Interviewer: What is the target, and where does the binder sit?

Designer: It is a bacterial thioredoxin. An 86-residue helical minibinder is modelled against its N-terminal helix, a second helix and nearby loops. Structures and outcomes alike come from a prediction model, with nothing measured in a lab.

Interviewer: The target sequence is: MATLAQLLAGDQPVLVDFSAEWCGPCQMLAPVLKEIAREFSGRLTVITIDVDNPKNQTFAASQGVRSVPTLVLFHRGTPVWRATGYRPAAQLSRELRQQLSAIEHVAQE

The starting binder is: DEEKLKEEIIKAGKEFRDYIRKRFGGNKEAERFENLVLFALYFDPKEMLEILEKARKKVRKRIGDDEVFEEYYKRFKELLERLASQ

Modelled complex:
């Protein structure tokens, strides 16, 4: 199982979901992210990290995460897109298709 | 004393980043490497040492050998090794 550090260092885009167990909108987003992971299999990795876990706190802060849920799309360690708050699967899918198309146009492998 | 070591790592990382941007700006492997240098303190130092060494090899394939890059890398690696031994 790849760690967050390994995913961020890799070539495949990573959608990081900064989340918390107490967060209602985060709970609503979870099934959306499962649909996204299924739809973009092989093109995108989706990972949820708990901002209340001490191991994630400094990284989340370094990325400017001030509220949950926050989604950040990384490619080769560079944050290339972010959004806060709940959004339905159709909207998120459309947003990610735009970002992934741009990345895949210039990316190799 | 761990805090002082972390401060040294942050400083070395920023200097390394600044060199990379000045010398190799626009190169995507160099930019990925730069990001990993800046991430180093947010993850396990032993893991980051392995990740950085792999990324360094990819950078060398694109830009060849650069003595100044290797000097910065050696310094940064030594600092992370000290942190990993704590």
């Amino acid at each position: 199982m790849a760690t967050l550090a390994q995913l961020l260092a890799g070539d495949q885009p990573v959608l990081v979901d900064f989340s918390a167990e107490w967060c209602g909108p985060c709970q609503m987003l979870a099934p959306v992210l499962k649909e996204i992971a299924r739809e973009f299999s092989g093109r995108l990795t989706v990972i949820t990290i708990d901002v209340d876990n001490p191991k994630n706190q400094t990284f989340a802060a370094s990325q400017g995460v001030r509220s949950v849920p926050t989604l950040v799309l990384f490619h080769r360690g560079t944050p290339v897109w972010r959004a806060t708050g709940y959004r339905p699967a159709a909207q998120l899918s459309r947003e990610l298709r735009q970002q992934l198309s741009a990345i895949e146009h210039v990316a190799q492998e | 004393d761990e805090e002082k070591l972390k401060e040294e790592i942050i400083k070395a990382g920023k200097e390394f980043r600044d060199y990379i941007r000045k010398r190799f700006g626009g190169n995507k492997e160099a930019e990925r490497f730069e990001n990993l240098v800046l991430f180093a303190l947010y993850f396990d130092p032993k893991e980051m040492l392995e990740i950085l060494e792999k990324a360094r090899k990819k950078v060398r394939k694109r830009i060849g050998d650069d003595e100044v890059f290797e000097e910065y890398y050696k310094r940064f690696k030594e600092l992370l090794e000290r942190l990993a031994s704590q």

Each variant is compared with the parent, the best design so far. What does L36F, in the binder's second helix, do?

Designer: It makes the design far less likely to bind, by the model. L36 rests against target A9, and with phenylalanine there is no reliable placement for the binder. The ring may be too bulky for that spot.

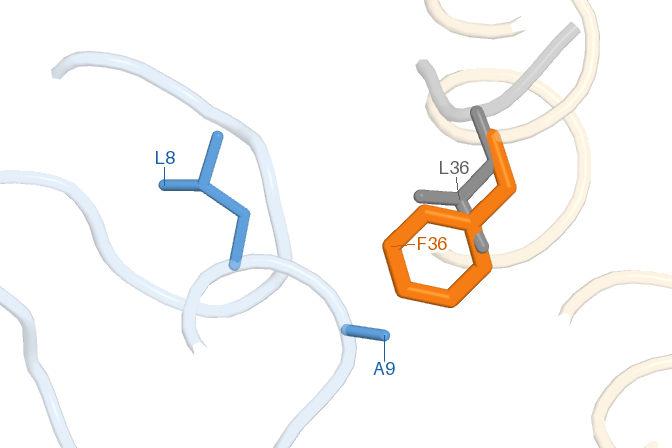
Binder L36F beside target L8 and A9, with the old side chain gray, the new one orange and target residues blue. Only one of the repeated predictions is pictured each time, with dashes for its possible hydrogen bonds; the text goes by what most predictions agree on, which may be fewer bonds.

Interviewer: What about I51V with V68I?

Designer: The pair is expected to hurt. In the third helix, I51 lies against target A5 and Q6, whereas the smaller valine only grazes target T3 and Q6. The binder shifts, and its E29 loses a salt bridge to target R76. Position 68, in the fourth helix, makes no lasting contact, so I suspect the valine, though neither substitution is isolated.

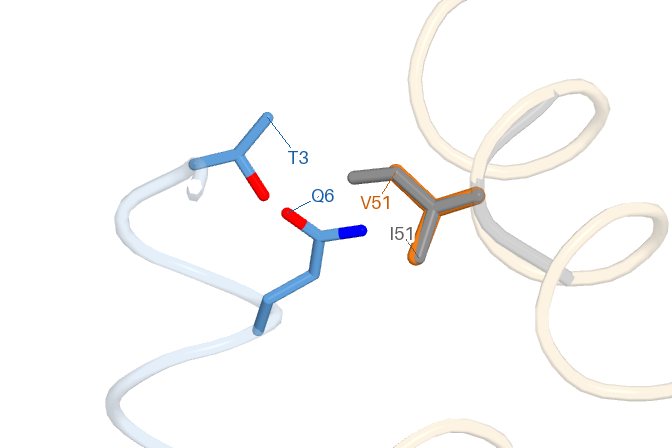
Binder I51V near target T3 and Q6, with the old binder overlaid on the new pose.

Interviewer: And L36I?

Designer: That variant is less likely to bind, by the model. Isoleucine still meets target A9, but binder R32 loses its hydrogen bond to the backbone of target G10. Branching closer to the backbone may disturb this neighbor one helical turn away.

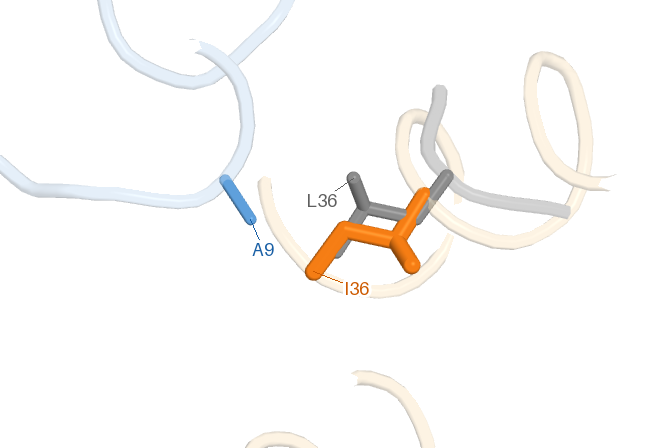
Binder L36I next to target A9.

Interviewer: How do E29F and Y42H fare together?

Designer: They are expected to hurt badly. In the parent's second helix, E29 pairs with target R76, and Y42 covers target T58, F59 and S62. The variant has no dependable pose. Phenylalanine cannot form the salt bridge and histidine offers a smaller, more polar ring, so either could be responsible.

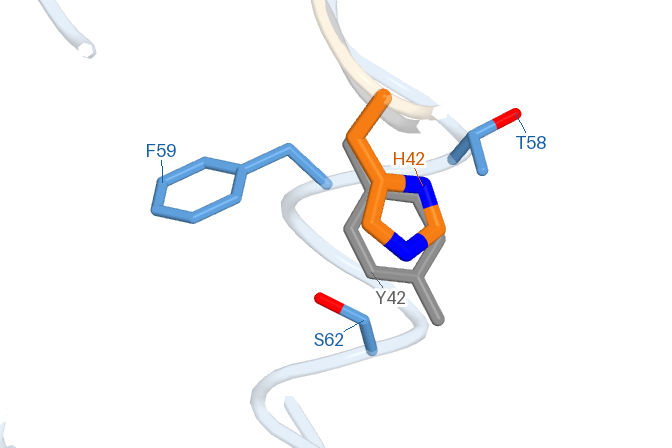
Binder Y42H with target T58, F59 and S62.

Interviewer: What happens with R32K and E47D?

Designer: Binding becomes much less likely, by the model, and the docking is uncertain. Binder R32 forms a salt bridge with target D11 and hydrogen bonds to the backbone of target A9 and G10, while E47, in the third helix, hydrogen bonds to target T3. Both charges survive, so geometry probably matters: lysine lacks arginine's forked array of donors, and aspartate has less reach than glutamate.

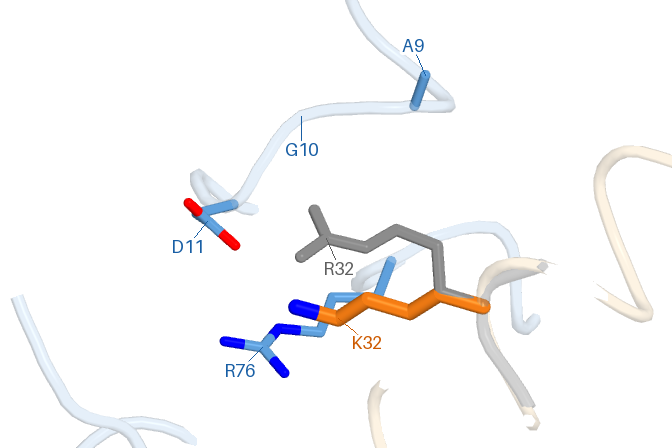
Binder R32K, overlaid on the parent's pose, with target A9, G10, D11 and R76.

Interviewer: What does A55L do?

Designer: It is expected to help. Alanine at this third-helix position has no stable contact, while leucine just reaches target A9. It may extend the hydrophobic patch, although the contact is light. This variant becomes the parent.

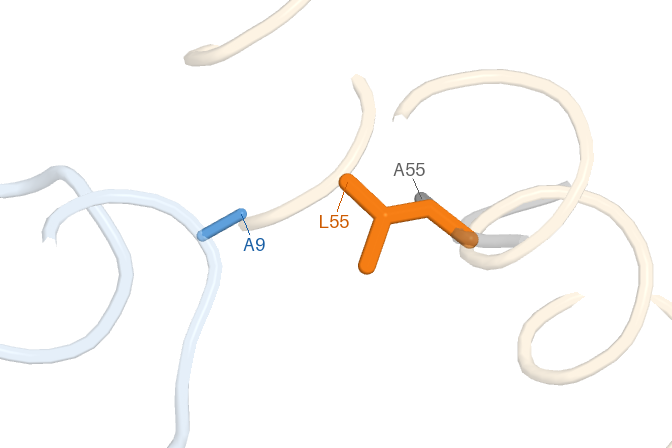
Binder A55L beside target A9.

Interviewer: What about L36I together with L38K?

Designer: That design is more likely to bind, by the model, and both substitutions carry forward. I36 now nestles against target L8 as well as A9, and the backbone of binder K28 gains a hydrogen bond to target R76. Position 38, also in the second helix, has no persistent contact before or after. Since L36I alone was unfavorable earlier, the difference could come from K38, the neighboring L55, or the combination.

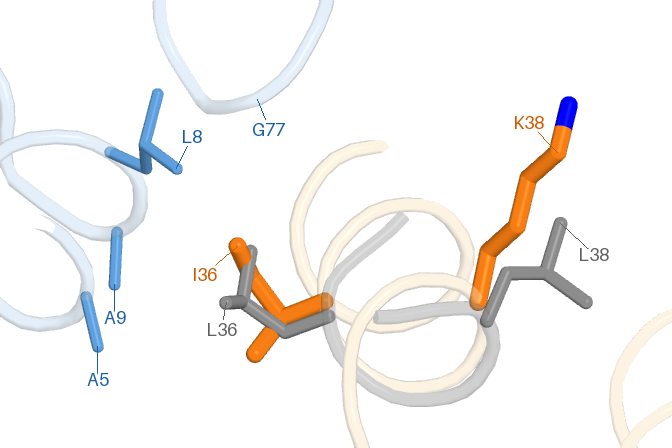
Binder L36I and L38K with target A5, L8, A9 and G77.

Interviewer: And R62A?

Designer: It is expected to make little difference. Neither side chain at this third-helix position engages the target, and the parent stays.

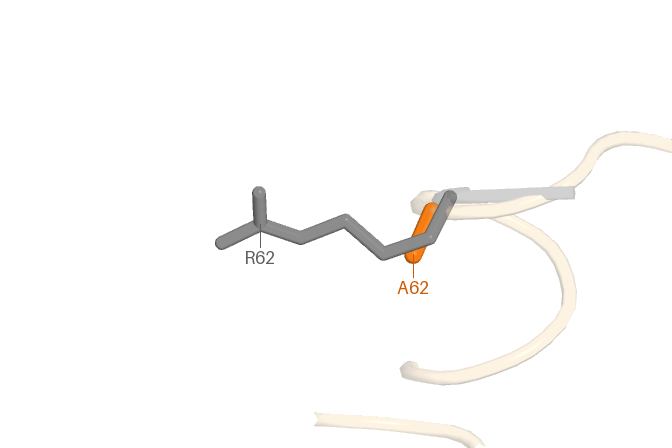
Binder R62A, with no target residue near enough to draw.

Interviewer: How does R32E with I51S turn out?

Designer: It is far less likely to bind, by the model, which finds no convincing arrangement. Glutamate would put a negative charge by target D11 and cannot donate arginine's hydrogen bonds. Serine removes much of the nonpolar surface facing target A5 and Q6. Both are plausible causes.

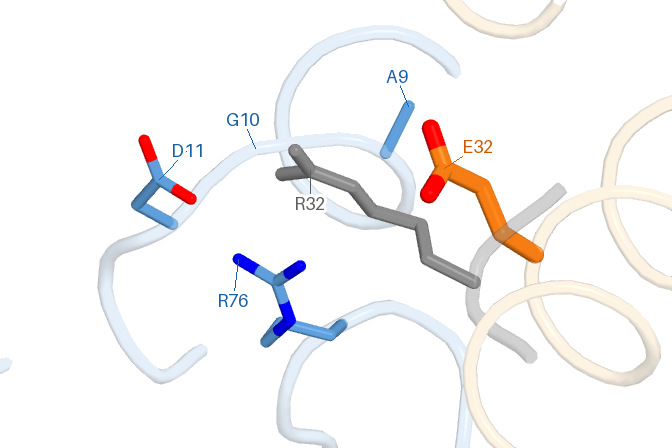
Binder R32E, overlaid on the parent's pose, with target A9, G10, D11 and R76.

Interviewer: What about E7R, K28S and E71R?

Designer: Binding is about as likely as before, by the model, so none is kept. Positions 7 and 71, in the first and fourth helices, have no regular target partner. Position 28, in the second, bonds to target R76 through its backbone, which serine does just as lysine did.

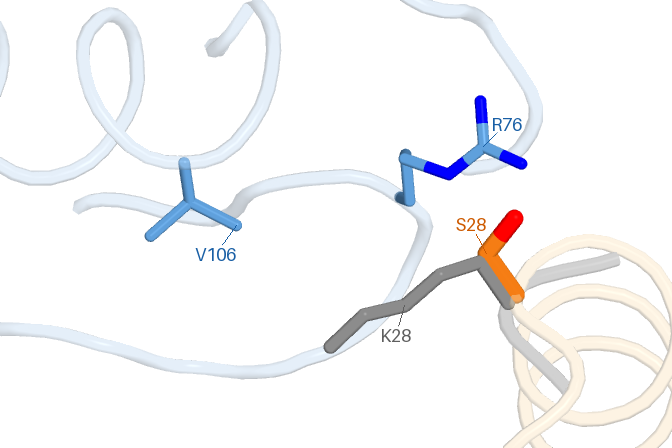
Binder K28S with target R76 and V106.

Interviewer: And F24Y, F39L and I51V together?

Designer: They are expected to be roughly neutral, and the parent stands. F39, in the second helix, presses on target L8, F59 and G77, which leucine only brushes. V51 also makes lighter contact, and position 24, in the first helix, stays out of the interface. Binder N35 loses a hydrogen bond to target T78, while binder E47 gains contact with target A5. Gains and losses may cancel.

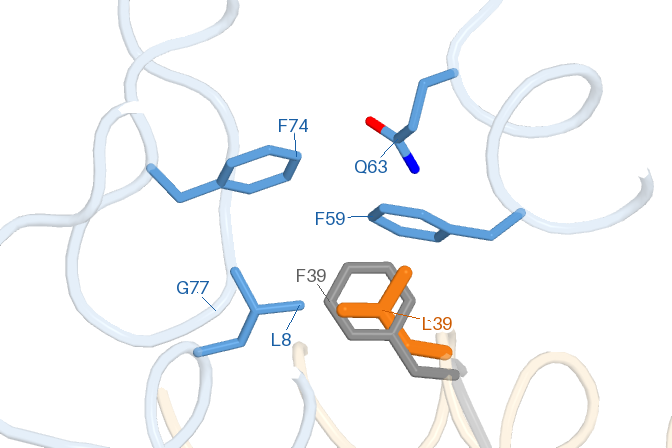
Binder F39L among target L8, F59, Q63, F74 and G77.

Interviewer: What about K28S, F39L and D65K?

Designer: This combination is expected to help, and it becomes the parent. The contacts don't explain why. S28 keeps the backbone bond to target R76, L39 touches lightly, and loop position 65 has no settled contact. Binder N35 even loses its bond to target T78, and I36 its contact with target L8. D65K is the only substitution absent from the neutral variants, but it is not isolated, so it cannot take the credit.

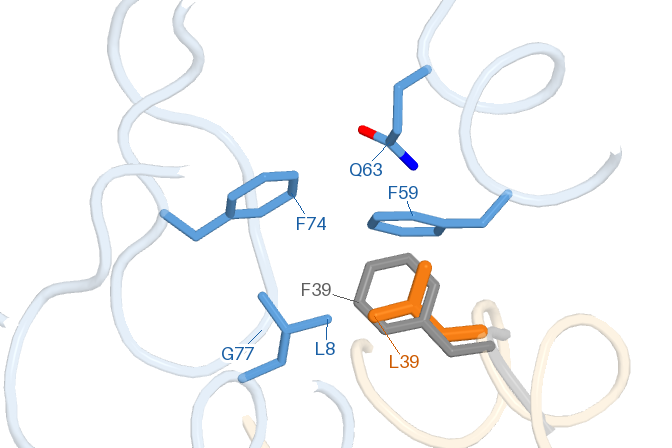
Binder F39L beside target L8, F59, Q63, F74 and G77.

Interviewer: What do E29Q and R32Q do?

Designer: They make binding much less likely, by the model. Q29 loses the salt bridge to target R76. Q32 merely skims target A9, giving up the bridge to target D11 and the backbone hydrogen bonds. The binder moves, and its E31 pairs with target R76 instead. Neutral amides apparently cannot stand in for both charged side chains.

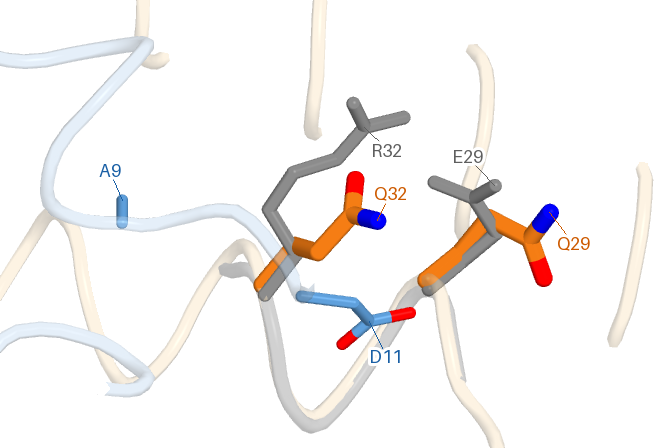
Binder R32Q and E29Q near target A9 and D11, with the old binder overlaid on the new pose.

Interviewer: And E29W alone?

Designer: It is expected to hurt greatly. Tryptophan finds no stable contact to replace the salt bridge with target R76. Binder S28 also loses its bond to that arginine, and binder R32 its bond to target G10. This suggests the glutamate organizes a small polar network, though tryptophan's bulk may contribute.

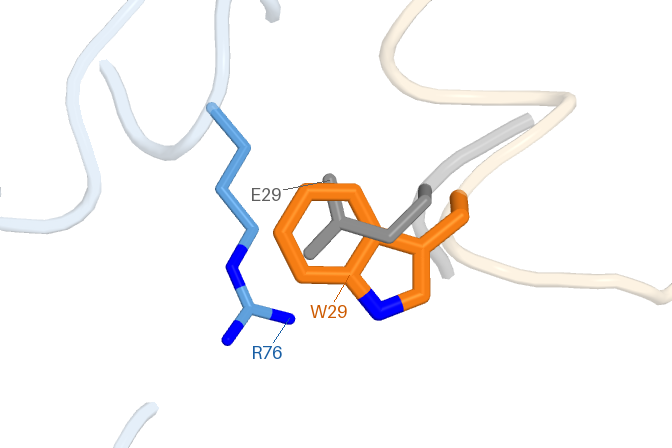
Binder E29W beside target R76.

Interviewer: How about F43M?

Designer: The variant is far less likely to bind, by the model. From the loop after the second helix, F43 fits against target L4, A5, L8 and F59. With methionine, no trustworthy pose emerges. That patch seems to need a broad, rigid ring, which a flexible hydrophobic chain cannot mimic.

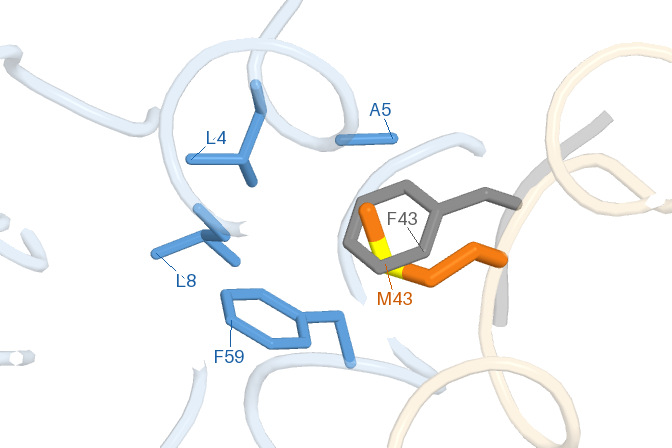
Binder F43M among target L4, A5, L8 and F59.

Interviewer: What happens with E47D and L55A?

Designer: They are expected to hurt, so the parent stays. The shorter aspartate loses the hydrogen bond to target T3, and alanine no longer reaches target A9, although binder L39 settles closer against target L8. L55A undoes an earlier predicted gain, but each substitution's share is unknown.

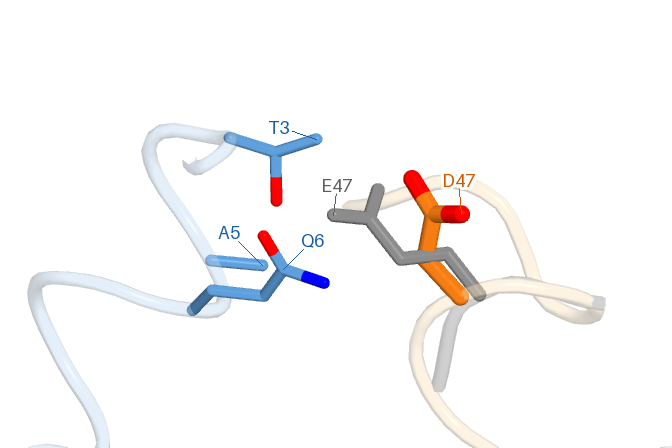
Binder E47D with target T3, A5 and Q6.

Interviewer: Which design is best overall?

Designer: The one carrying K28S, L36I, L38K, F39L, A55L and D65K. By the model, it is far more likely to bind than the start, and its interface is predicted with confidence. Its sequence is: DEEKLKEEIIKAGKEFRDYIRKRFGGNSEAERFENIVKLALYFDPKEMLEILEKLRKKVRKRIGKDEVFEEYYKRFKELLERLASQ

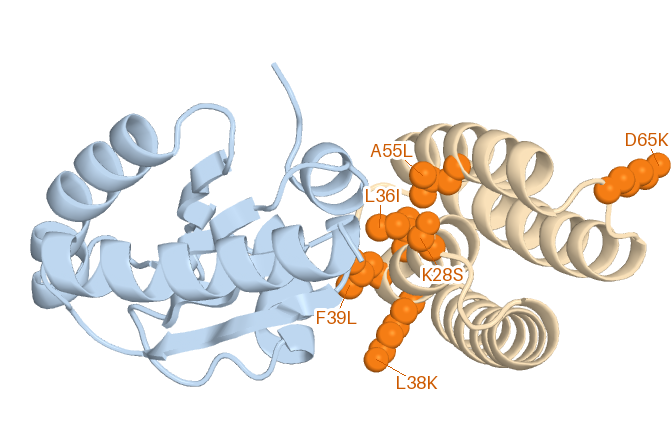
The final complex, with the target pale blue, the binder pale orange and side chains that differ from the start as orange spheres.

Interviewer: So what does this target want from a binder?

Designer: The predictions favor hydrophobic packing bordered by well-matched polar groups. Binder F43 supplies an aromatic ring for the patch around target L8 and F59, with Y42 alongside. Aliphatic side chains at binder positions 36, 51 and 55 face the target's N-terminal helix.

On the polar side, they favor glutamate at 29 for target R76 and arginine at 32 for target D11 and the nearby backbone. Binder N35 bonds to the backbone of target R76, and E47 reaches target T3. The evidence for positions 32, 42, 47 and 51 comes from combined substitutions, and N35 is never varied.

Binder positions 28 and 39 appear to tolerate smaller residues. The predictions argue against a ring at 36, methionine at 43, or removing the charges at 29 and 32. They also show that context matters, since L36I is unfavorable alone in the starting binder yet belongs to the best design.